# Tuning a minibinder against a spider Ulp-family protease domain

The binder covers a long surface on a ubiquitin-like protease family profile domain-containing protein from Araneoidea: the C-terminal helix, the loop leading into it, and an exposed β-strand edge. Helices 3 and 4 of the 91-residue binder meet the helix and loop, while its tail pairs with the strand.

Target: MNSQSLCNLACSDSILRSKFGGVYASDELPRTLTGYSCFIVNLDSRAKPGSHWVALAFRNNTCFYFCSFASVPKKGKILNFIKQNSQKLMWNKCRYQSATSFTCGQFCLHFLYKFVRKQTLSPLDSNNIAFNEKFIQRL

Starting binder: MSDEEVIKFLEELAKKYGLDPEFAKKKIKEFKKAKSPRKKRKVVRNFLIAIYELGQDPDDEDFKFMYNYLSGFPEELEDEEDDEFGLINLN

Structure prediction before any mutation:
């Protein structure tokens, strides 16, 4: 899913739209949150074709970093942005996405949709990757 | 929504999508015996999984019903043993 589609889908939800700060390459993140709490970021810089989407959600001086592959934020511009704008980092320890699928954007959108509603990632199931892929593509 | 409404929905779901009657009977019994919302949601998730395993896709109304039921309550973030977020102080 490309950046424009992610933007359009995030803005189609009235609750998420008001909190959504945009979609960025890793080196295009603003210095501050600028009044927003939800972001989608590519692990690649703008000079590259893009590899993987992650979601950032901020609440109560805490950043919630979501990666459908359960990877932690690595040293670099994304982690610097997190450190500049929060005092605590939470990340999902469980993988939800198949290694062979291209659904990371959809997982990010679902996480943010649930985050702004203060809901869990249910019905996603860390023990059933095939189900997660069918579910997330249905959304 | 009441447990009775959910049970009726699951019974209709099994007929509509052709789920194994013995599977449906067993899972509805588990739903009735469940003492926690978490166990009840697991039953509903198993019905959705069963539909997908038959190569089908629920219609929008049925999917919306199951999705809303499975979304959980805010307090469940505290109860989720597999809602596994790590924590680091950044300072």
């Amino acid at each position: 899913m490309n950046s424009q589609s992610l933007c359009n889908l995030a803005c189609s939800d009235s609750i998420l739209r008001s909190k959504f700060g945009g979609v960025y390459a890793s080196d295009e993140l603003p210095r501050t949150l600028t009044g927003y709490s939800c972001f989608i970021v590519n692990l690649d810089s703008r000079a590259k074709p893009g590899s993987h989407w992650v979601a950032l959600a901020f609440r109560n001086n805490t950043c919630f970093y979501f990666c459908s592959f359960a990877s932690v934020p690595k040293k670099g511009k994304i982690l610097n942005f997190i450190k500049q704008n929060s005092q605590k980092l939470m990340w999902n320890k469980c993988r939800y996405q198949s290694a062979t699928s291209f659904t990371c954007g959809q997982f990010c959108l679902h996480f943010l949709y649930k985050f702004v509603r203060k809901q869990t990632l249910s019905p996603l199931d860390s023990n059933n990757i095939a189900f997660n892929e069918k579910f997330i593509q249905r959304l | 929504m009441s447990d009775e409404e959910v049970i009726k929905f699951l019974e209709e779901l099994a007929k509509k999508y052709g789920l194994d009657p013995e599977f449906a009977k067993k899972k509805i019994k588990e739903f009735k015996k469940a003492k926690s919302p978490r166990k009840k949601r697991k039953v509903v998730r198993n019905f959705l999984i069963a539909i997908y395993e038959l190569g089908q896709d629920p219609d929008d109304e049925d999917f919306k019903f199951m999705y809303n039921y499975l979304s959980g309550f805010p307090e469940e973030l505290e109860d989720e043993e597999d809602d596994e977020f790590g924590l680091i102080n950044l300072n």

All structures and outcomes here come from computation, and no affinity is measured. Each mutant is built on the working design, meaning the best binder so far.

## 1. L70T

L70, in binder helix 4, rests against target P123 and makes a backbone hydrogen bond to S122. Incorporating L70T is predicted to leave affinity about the same. Threonine keeps the bond but loses the proline, which binder L48 picks up, perhaps compensating. The starting binder remains the working design.

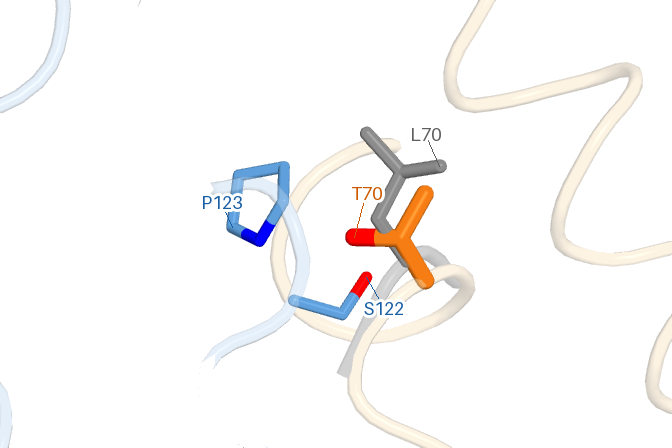
L70T beside target S122 and P123, with the old side chain gray, the new one orange and target residues blue. Throughout, dashed lines are the polar contacts of just the one model drawn; a bond that most other predictions lack is treated as absent in the text.

## 2. Y52E and D60Q

Y52 in helix 3 lies against target F131 and K134, while D60 in helix 4 forms a salt bridge with target R138. This mutant gives a predicted affinity loss and is dropped. No reliable pose emerges, though losing both an aromatic ring and a charge pair is a plausible cause.

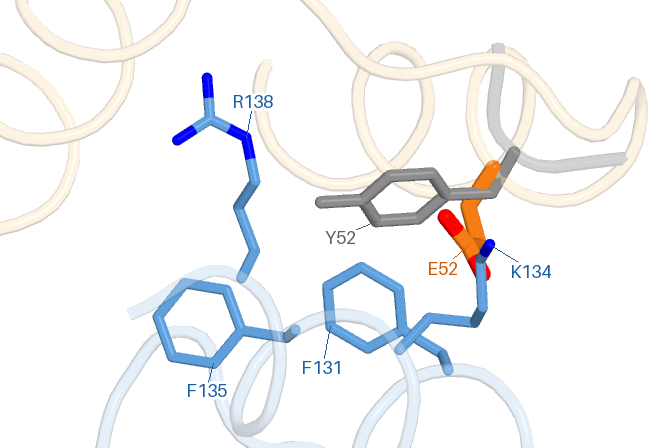
Y52E, overlaid on the earlier pose, with target F131, K134, F135 and R138.

## 3. D83H, E84I and F85L

In the binder's tail, D83 has no steady partner, E84 pairs backbones with target K93, and F85 nestles among target F64, M90, W91, N92 and F111. According to the model, the trio likely has little effect on binding, so it is not kept. H83 reaches target Y96, L121 and L124, and I84 adds packing, but L85 retains only target M90 and N92. Gains and losses may cancel.

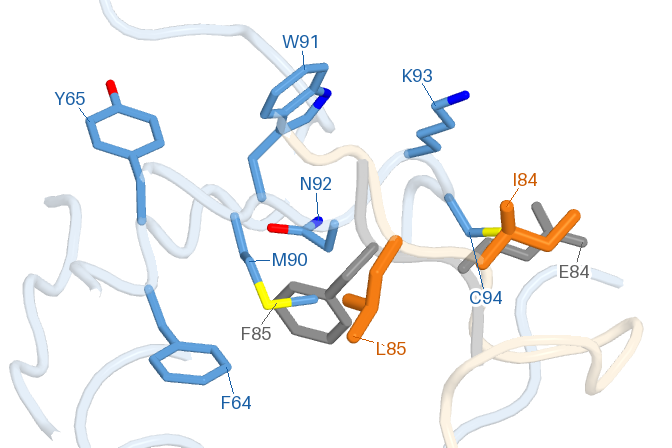
F85L and E84I near target F64 and M90 through C94.

## 4. D57M and D59E

Both loop residues hold target R138, D57 through a salt bridge and D59 through its backbone. The pair seems to hurt predicted binding and is discarded. The complex cannot be placed with confidence, but methionine's lack of a charge to match the arginine may contribute.

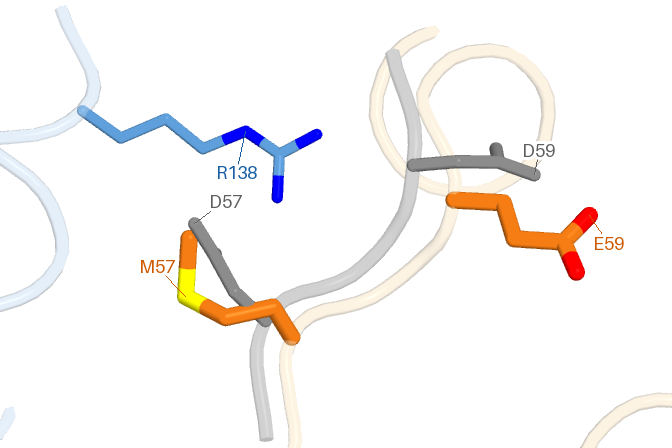
D57M and D59E beside target R138.

## 5. L77E

L77, in the binder's long loop, leans on target T120. Following L77E, the modelled complex shows essentially unchanged binding, and leucine stays. The pose is uncertain, so contacts cannot explain this tolerance.

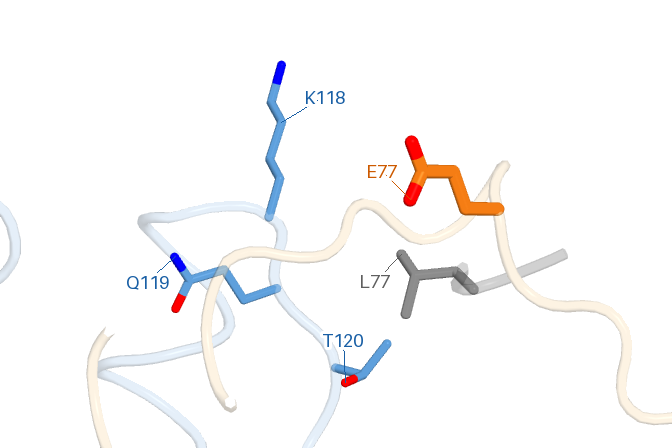
L77E, overlaid on the earlier pose, with target K118, Q119 and T120.

## 6. P74Q

P74, in the same loop, only grazes target K118. Incorporating P74Q is not expected to alter affinity much. Glutamine, which has the backbone NH that proline lacks, pairs backbones with that lysine, and binder G72 does likewise with target T120. Binder D59 loses its bond to target R138, possibly offsetting these. Proline stays.

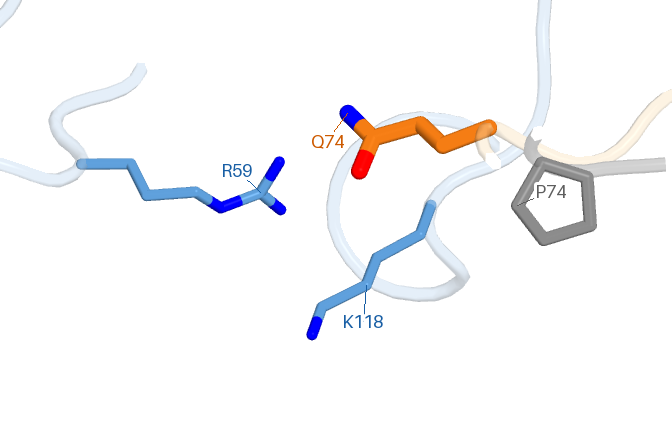
P74Q with target R59 and K118.

## 7. F85W

F85, on the binder's strand, occupies the patch formed by target F64, M90, W91, N92 and F111. The F85W mutant brings a predicted affinity gain and becomes the working design. Tryptophan touches the same residues, so its larger ring may simply cover this mostly nonpolar patch more fully.

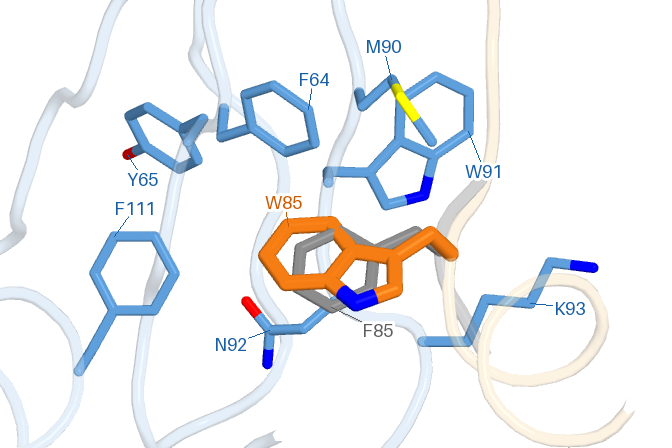
F85W among target F64, M90, W91, N92 and F111.

## 8. Y52F, D83E and I88L

Y52 contacts target F131 and K134, D83 brushes target K93, and strand residue I88 lies against target L89 and W91. Going by the model, this set likely enhances binding, and all three mutations carry forward.

F52 adds a backbone hydrogen bond to target K134. E83 reaches target T120 and L121, bonding to the latter's backbone. L88 keeps the strand pairing but packs against target W91 alone. Glutamate's extra reach is an appealing explanation, although no mutation is isolated here.

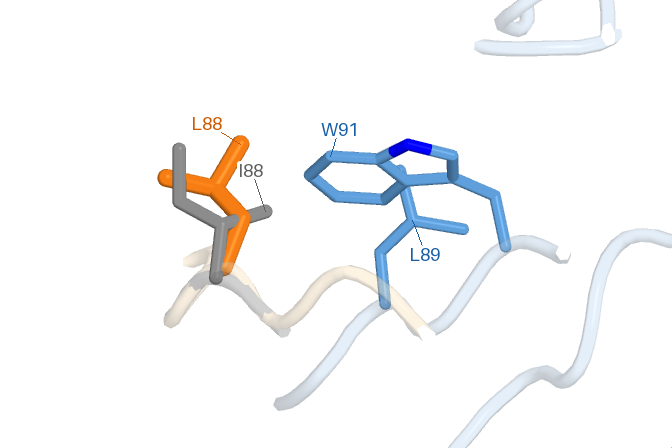
I88L beside target L89 and W91.

## 9. W85Q

W85 spans the target strand and neighboring F64 and F111. W85Q seems not to matter for predicted binding. Glutamine keeps only target M90 and W91, while binder R45 gains target P123. The contacts do not readily explain why losing the ring costs so little, and they caution against a simple bigger-is-better rule. Tryptophan stays.

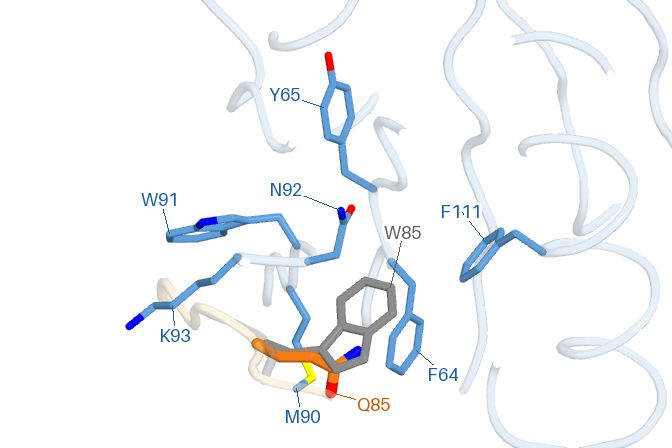
W85Q with target F64, M90, W91 and F111.

## 10. I49Y and N89L

I49 in helix 3 touches target F131, and N89 on the strand skims target Q87 and K88. After both mutations, the complex shows about the same computed binding, so neither is kept. Y49 adds target N128 and binder L89 settles against target K88, contacts that may be too peripheral to pay off.

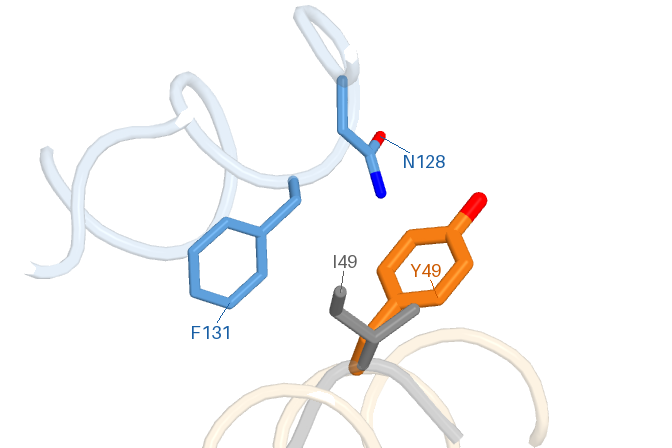
I49Y beside target N128 and F131.

## 11. F52Y, L70Y and E83D

F52 sits on target F131 and K134, L70 on target S122 and P123, and E83 on target T120 and L121. Incorporating these mutations is predicted to reduce affinity sharply, and they are dropped.

Y52 and Y70 lose their backbone hydrogen bonds, although Y70 gains target F135, and the shorter D83 scarcely reaches its partners. Binder L77 also leaves target T120. A looser grip on the target loop may be responsible, but the blame cannot be divided.

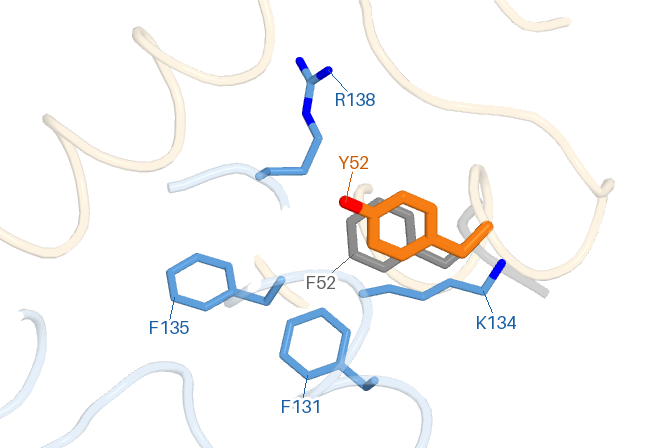
F52Y with target F131, K134, F135 and R138.

## 12. D60L and W85N

D60 pairs its charge with target R138, and W85 covers the patch around target F64 and F111. Following these mutations, modelled binding is badly impaired, so the working design stands. There is no trustworthy pose. Since glutamine is tolerated at 85, suspicion falls on the lost salt bridge, though the shorter asparagine could also matter.

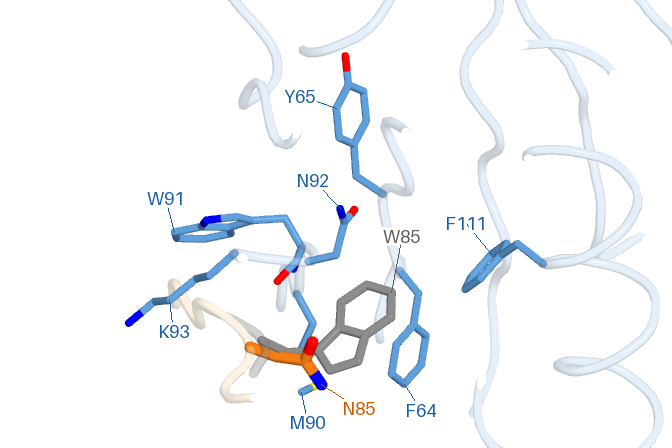
W85N with target F64, M90, W91, N92 and F111.

## 13. L70M and E76D

L70 meets target S122 and P123, while loop residue E76 has no lasting target contact. This mutant yields a large predicted affinity gain and becomes the working design.

M70 keeps leucine's contacts, and D76 still has no steady partner. Nearby, binder G72 pairs backbones with target T120, F73 meets target Q119 and R45 meets target P123, while F52 loses its backbone bond. Flexible methionine may let the loops settle together, or aspartate may reshape the binder's loop.

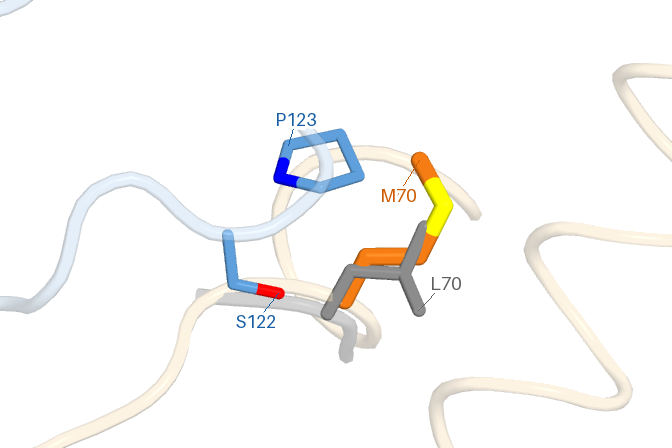
L70M beside target S122 and P123.

## 14. Y67I

Y67 in helix 4 lies against target Y113, F135 and L139. The model suggests Y67I has little effect on binding. Isoleucine retains only target F135, but binder L77 and E80 gain contacts along the target loop, which may make up the difference. Tyrosine stays.

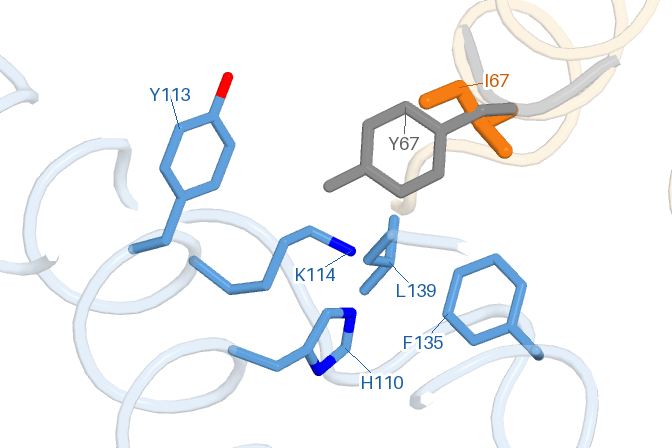
Y67I near target Y113, F135 and L139.

## 15. F52Y and D57Q

F52 now contacts target F131, K134 and F135, and D57 bridges to target R138. The pair appears to weaken predicted binding and is set aside. Y52 keeps the same neighbors, whereas Q57 offers the arginine only a neutral hydrogen bond. That points toward the lost charge, without clearing the added hydroxyl.

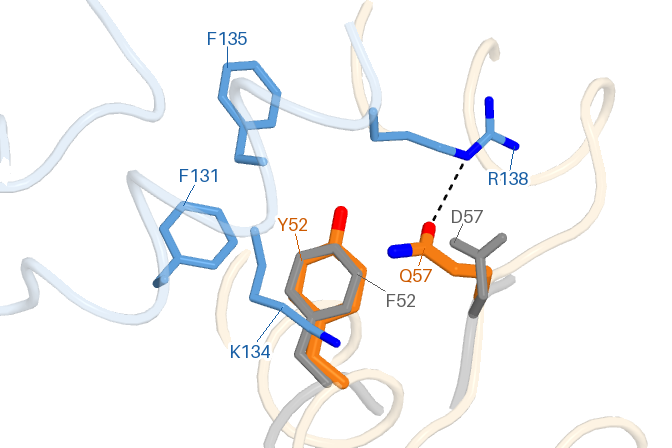
F52Y and D57Q with target F131, K134, F135 and R138.

## 16. E12R, E80I and W85F

E12 in helix 1 has no steady target contact, loop residue E80 just reaches target T120, and W85 covers its aromatic patch. With these mutations, the complex shows much poorer computed binding, and none is kept.

R12 remains unengaged, I80 rests on target T120, and F85 loses target F111. Binder D82 also loses its bond to target Y96. Undoing F85W probably contributes, and making the binder less negative may suit this basic surface poorly.

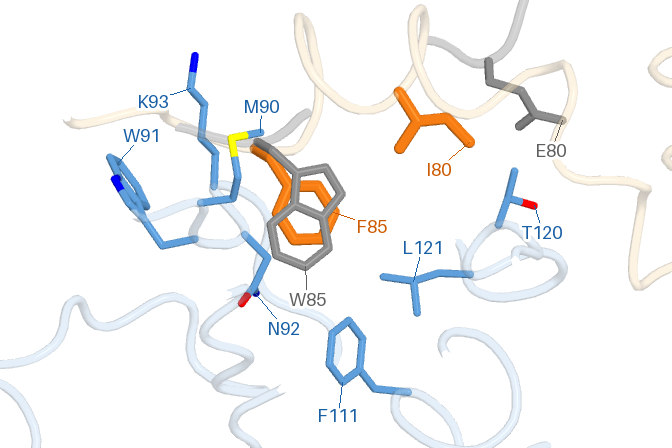
W85F and E80I with target M90, W91, F111, T120 and L121.

## The final design and what the target wants

The best design overall is mutant 13, predicted to bind far better than the start. It carries Y52F, L70M, E76D, D83E, F85W and I88L.

Final binder: MSDEEVIKFLEELAKKYGLDPEFAKKKIKEFKKAKSPRKKRKVVRNFLIAIFELGQDPDDEDFKFMYNYMSGFPEDLEDEEDEEWGLLNLN

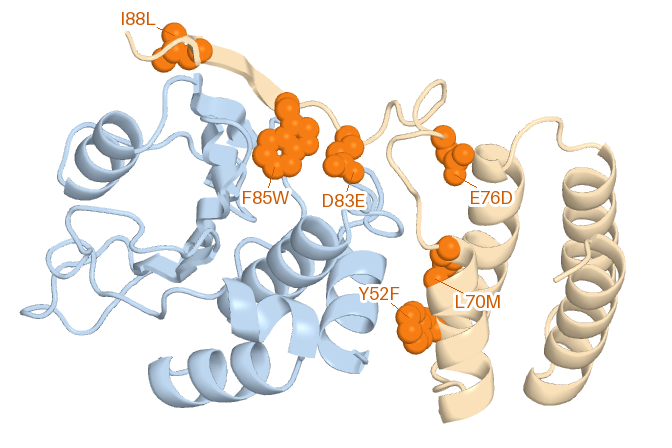
The final complex, with the target pale blue, the binder pale orange and side chains that differ from the start as orange spheres.

At the target's C-terminal helix, the predictions favor nonpolar binder residues at 48, 49, 52 and 63 around target F131 and F135, with phenylalanine at 52. Position 67 accepts tyrosine or isoleucine. Binder D57 and D60 should flank target R138: every mutant removing either charge fares worse, although each carries another mutation too.

Along the target loop, the favored combination has binder M70, D76 and E83. Threonine is tolerated in place of leucine at 70, while tyrosine there is suspect. At the strand edge, the models retain backbone pairing through binder 84, 86, 88 and 90, and prefer tryptophan to phenylalanine at 85, though glutamine does about as well as tryptophan.

The predictions argue against stripping the acids around target R138, and against assuming that extra contacts alone mean tighter binding.